Stepwise changes to a minibinder against an Actinomadura RAMA domain-containing protein

The target is a RAMA domain-containing protein from Actinomadura.

Target sequence: MIGFGDDPNSVLRRLAGLNATVSPRVGNRVEDQPNEHKDGKLLPLIEAGRLRAGDMLIWRRPRKKETYRATVTERGCIRLEDGEVFTDPSPAAAKLAGQQTNGWDAWKFDGTKLNDLK

Starting minibinder sequence: SNIEEEAEELARKLKEKLGESEEAEDMIEELKNNYAFLKQQYLEYSAAGGDDKFIELLKEQYGFTEKEAEIAFEAFKEVVEKNQQ

All structures and effects reported here are computed predictions, not measurements.

Step 1 makes D26->E and E30->A in the starting binder, the initial reference, and the mutant looks like a large setback in prediction. In helix 2, D26 rests against target P62 and E30 forms a salt bridge with target R61. Alanine cannot keep that bridge, which may be why the variant cannot be placed reliably, although D26->E could contribute.

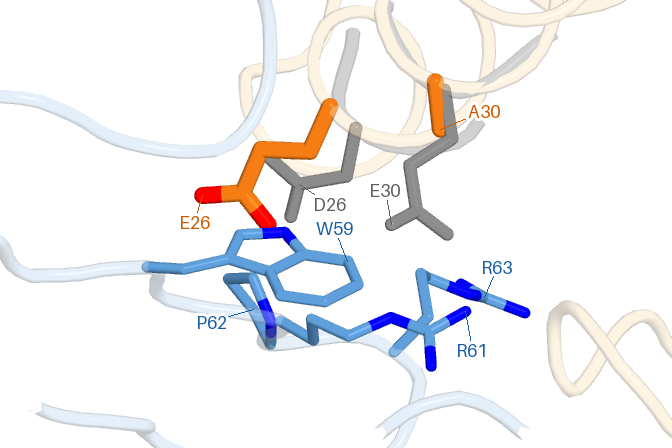
Overlay of D26->E and E30->A near target R61 and P62, with old side chains gray, new ones orange and target residues blue. Only one of the repeated predictions is pictured each time, with dashes for its possible hydrogen bonds; the text counts only contacts that most of the models share.

When step 2 introduces N34->F and Q40->N into helix 2, predicted binding improves greatly. N34 hydrogen bonds to the backbone of target N102, whereas F34 nestles among target W59, R61, A97, Q99 and T101. Binder N33 now pairs backbone to backbone with target N102, while binder E29 loses its salt bridge to target K113. N40 only grazes target Q100, so burial of the aromatic ring is the likelier cause, though it is not tested alone. This variant becomes the reference.

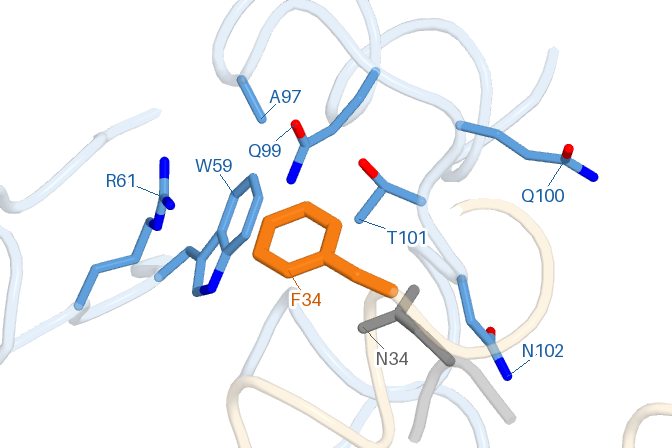
N34->F among target W59, R61, A97, Q99, T101 and N102.

Step 3 assesses E4->M, E30->Y and F37->I, and modelled binding is far weaker than that of the reference. E4, in helix 1, has no stable target contact, but E30 pairs with target R61 and F37 lies against target Q99 and Q100. Losing the charge, the flat ring or both could explain why no dependable complex emerges.

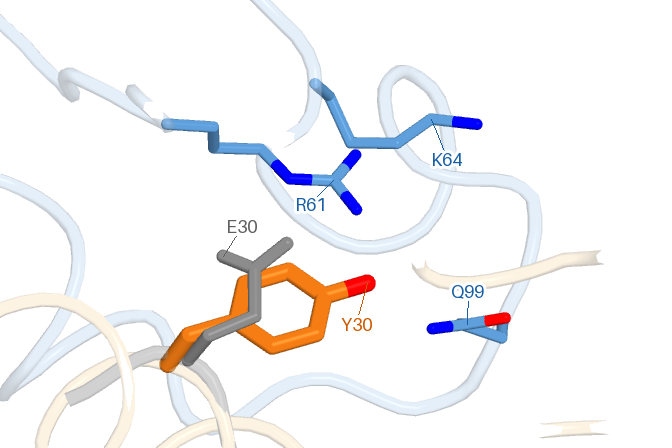
Overlay of E30->Y near target R61, K64 and Q99.

In step 4, the predicted outcome for Y62->F, G63->K and F76->I is a gain. Binder position 62, in helix 3, gives up its hydroxyl and its hydrogen bond to target Q99, which bonds to binder Q61 instead. In the adjoining loop, G63 only brushes target R63, while K63 makes a backbone hydrogen bond to it and leans on target K64 despite their like charges. Position 76 makes no lasting target contact. The added loop contacts may help, and all three changes are carried forward.

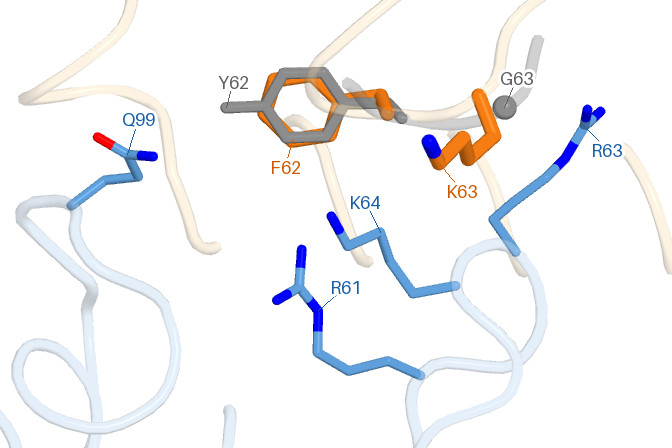
Y62->F and G63->K beside target R61, R63, K64 and Q99.

The F34->L and A36->G mutant of step 5 looks far worse in prediction, with no reliable placement. Leucine is hydrophobic but may not fill the site by target W59 as the ring does. Glycine removes the methyl group that meets target Q100 and may also loosen helix 2.

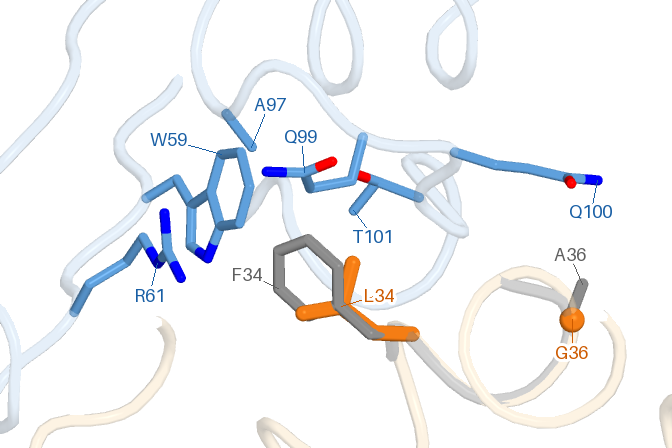
Overlay of F34->L and A36->G near target W59, A97, Q100 and T101.

When step 6 introduces E8->K, K32->H, Q61->E and A75->V, predicted binding improves. Binder K32 sits near the similarly charged target K113, whereas H32 rests on target D105, plausibly easing repulsion. Binder E61 keeps the hydrogen bond to target Q99 and adds a backbone hydrogen bond to target K64. The backbone bond to target R63 passes from binder K63 to binder E23. Positions 8 and 75 have no consistent target partner. The four changes enter the reference together, their separate shares unknown.

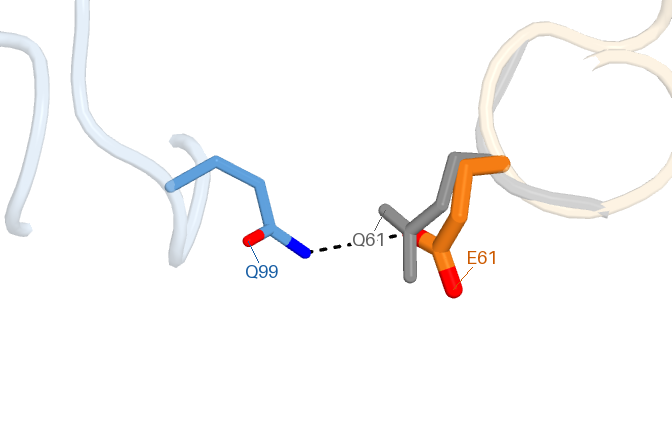
Q61->E beside target Q99.

Step 7 examines E61->I and F64->L, and computed binding is on par with the reference, which is retained. Isoleucine trades the hydrogen bonds to target K64 and Q99 for packing against Q99, suggesting that those bonds are replaceable. Either side chain at binder position 64 only skims target R63.

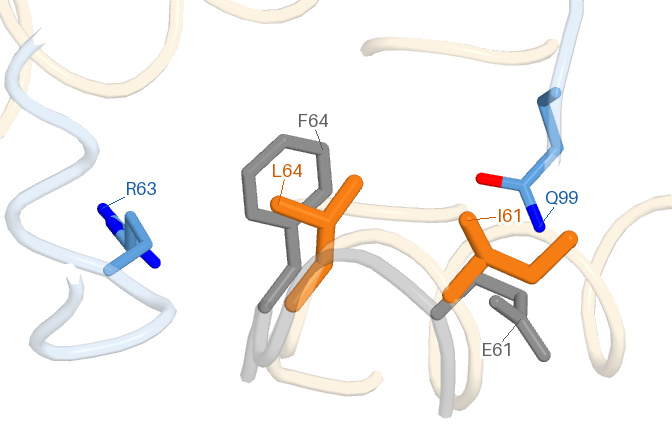
E61->I and F64->L beside target R63 and Q99.

For E61->Q and E68->W in step 8, the predicted result is a loss. Glutamine keeps only faint contact with target K64 and Q99, and tryptophan removes the salt bridge from helix 4 to target R63. Since step 7 tolerates losing the bonds at position 61, the missing bridge is the likelier cause, even though binder E23 forms its own bridge to that arginine.

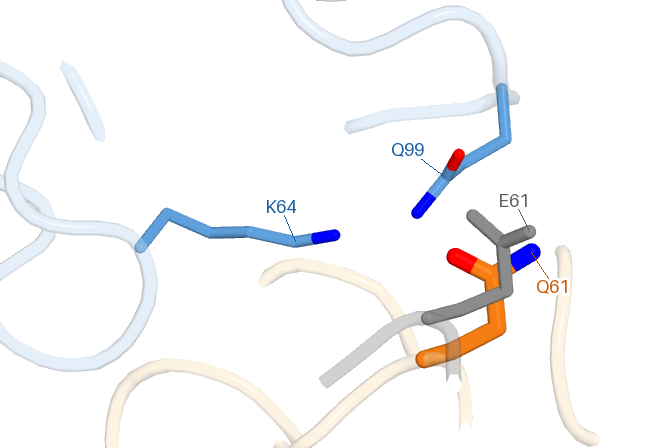
E61->Q beside target K64 and Q99.

Step 9 combines D26->G, A36->K and E61->Y, and the mutant looks much poorer in prediction, with no trustworthy binding position. The original residues meet target P62, Q100, and K64 and Q99, respectively. Glycine may destabilize helix 2 and the larger side chains may crowd the interface, but these effects cannot be separated.

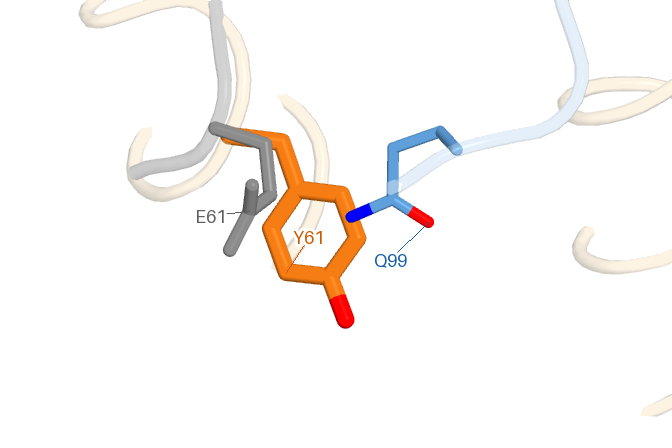
Overlay of E61->Y near target Q99.

When step 10 introduces N33->F, F64->Y and E68->K, predicted binding declines sharply. N33 bonds to the backbone of target N102 and fits against D105 and A106, whereas F33, in a relocated binder, meets target A70, T71, R79, L80 and E81. Binder positions 64 and 68 lose touch with target R63. The original site may lack room for the ring at 33, and lysine at 68 would be expected to repel the arginine.

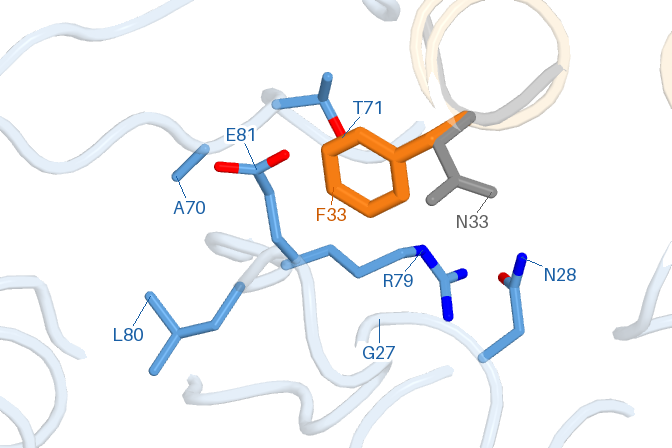
Overlay of N33->F with target A70, T71, R79, L80 and E81.

Step 11 tests F62->Y and K63->L, and modelled binding matches that of the reference, so neither is kept. Tyrosine restores the hydrogen bond to target Q99, while leucine keeps the packing against target K64 but not R63. Either the effects cancel or neither matters much.

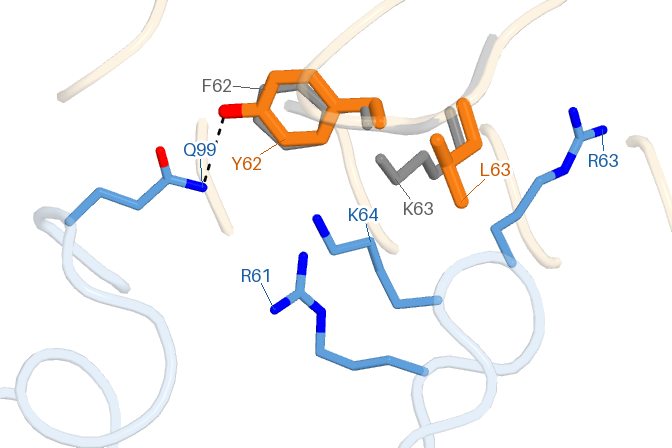
F62->Y and K63->L beside target R61, R63, K64 and Q99.

In step 12, the computed outcome for E23->D, E30->Q, F34->H and K63->E is a heavy loss. Glutamine lacks the charge that pairs with target R61, and histidine puts a smaller, more polar ring by target W59. The other changes alter residues that contact target R63. Any of these may contribute to the lack of a well-defined complex.

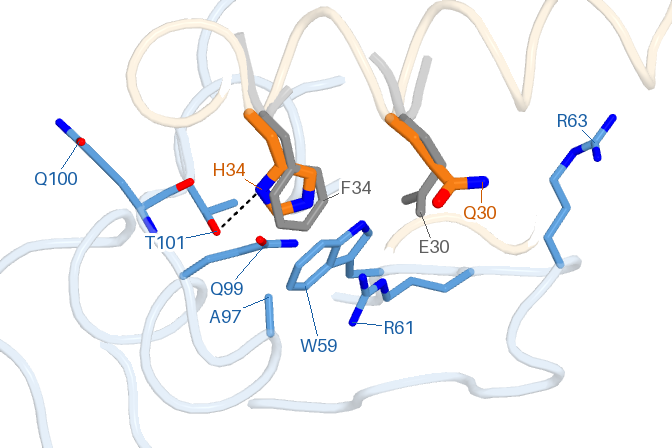
F34->H and E30->Q with target W59, R61, A97, Q99 and T101.

The M27->I, E61->R and K63->M mutant of step 13 looks like a wash in prediction, and the reference stands. I27 meets target R63 more fully than M27 does, and binder M63 keeps the packing on target R63 and K64 while taking over the backbone bond from binder E23. Arginine at binder position 61 still hydrogen bonds to target Q99, which suggests that the sign of the charge there matters little.

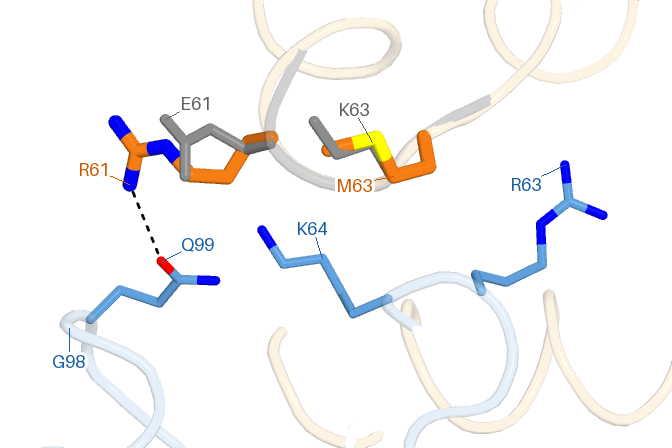
K63->M and E61->R beside target R63, K64, G98 and Q99.

When step 14 introduces D26->R and E68->L, predicted binding falls steeply. The binder shifts, and both the packing on target P62 and the salt bridge to target R63 disappear. Removing two acids and adding a base probably suits this positively charged stretch of the target poorly.

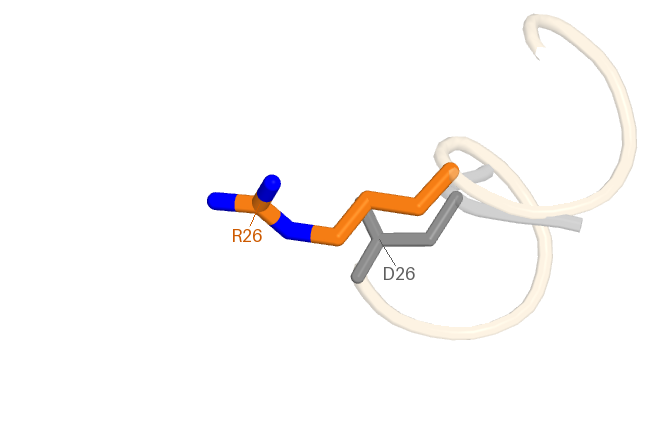
Overlay of the binder side chains for D26->R.

Step 15 assesses M27->P, H32->N, F34->Y and F37->W, and expected binding is far below that of the reference, with no credible placement. Proline, replacing a light contact with target R63, may disrupt helix 2, and asparagine replaces the ring lying on target D105. The enlarged aromatics may fit poorly by target W59 and Q100, but with proline present they cannot be judged individually.

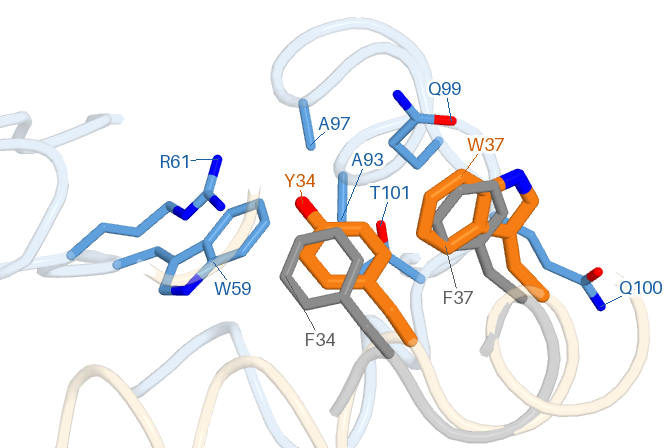
Overlay of F34->Y and F37->W near target W59, R61, Q99 and Q100.

For E23->A and F64->K in step 16, the predicted result is a large loss. E23 makes a backbone hydrogen bond to target R63 and F64 grazes it, while neither replacement engages the target in the repositioned binder. The lost contacts explain little, since step 13 sheds the E23 bond without net cost. A more positive surface facing that arginine is a possible cause.

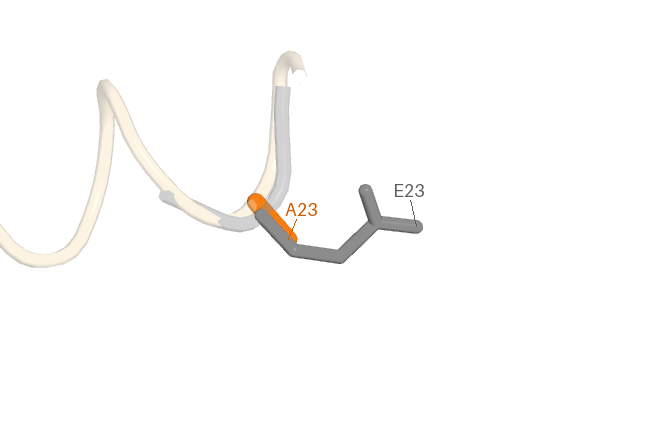
Overlay of the binder side chains for E23->A.

Step 17 makes D26->Y, E29->K, E30->R and E61->Y, and the mutant looks like a major setback in prediction. The salt bridges from binder E29 and E30 to target K108 and R61 vanish as the binder moves, plausibly through charge repulsion. Binder K29 now meets target R29, V30 and D82, and binder R30 pairs with target E81. Binder Y61 lies on target M56 and R69, and Y26 finds no stable partner.

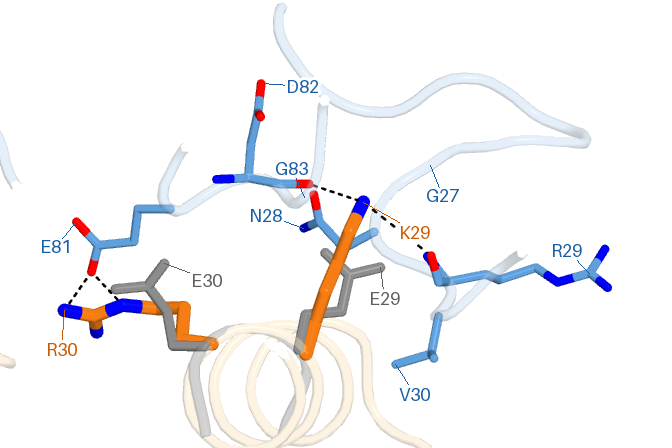
Overlay of E29->K and E30->R with target R29, V30, E81 and D82.

When step 18 introduces E23->Q, E30->D, N33->S and F34->L, predicted binding drops greatly and no clear arrangement emerges. Glutamine removes a charge near target R63, aspartate may not reach target R61, and serine offers less surface to target D105 and A106. Leucine at 34 again accompanies a large loss, though never as the only change.

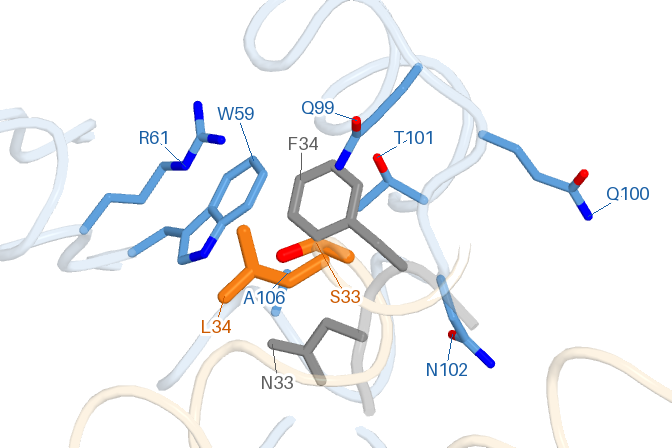
F34->L and N33->S with target W59, R61, T101, N102 and A106.

The best design is that of step 6, which is predicted to bind far better than the start. It carries E8->K, K32->H, N34->F, Q40->N, Q61->E, Y62->F, G63->K, A75->V and F76->I.

Final sequence: SNIEEEAKELARKLKEKLGESEEAEDMIEELHNFYAFLKNQYLEYSAAGGDDKFIELLKEEFKFTEKEAEIAFEVIKEVVEKNQQ

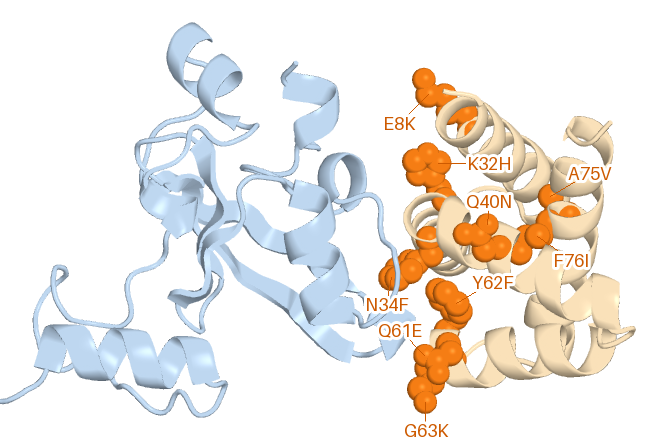
The whole final complex, with the target pale blue, the binder pale orange and side chains that differ from the start as orange spheres.

Because every step combines changes, the preferences of single positions are inferred. The predictions favor an interface carried by binder helix 2, with phenylalanine at 34 lying among target W59, R61, A97, Q99 and T101. Around it they favor a compact, polar N33 by target N102, a small A36 and an aromatic F37 by target Q100, and possibly histidine over lysine at 32. They also favor acids facing the target's basic surface: binder E30 with target R61, E29 with target K108, E23 and E68 with target R63, and D26 beside target P62.

Binder positions 61 to 63 appear more permissive, accepting glutamate, isoleucine or arginine at 61, phenylalanine or tyrosine at 62, and lysine, leucine or methionine at 63. The predictions disfavor designs that remove or reverse the acids at 23, 26, 29, 30 and 68, replace F34 or F37, add bulk at 33, or put glycine or proline into helix 2.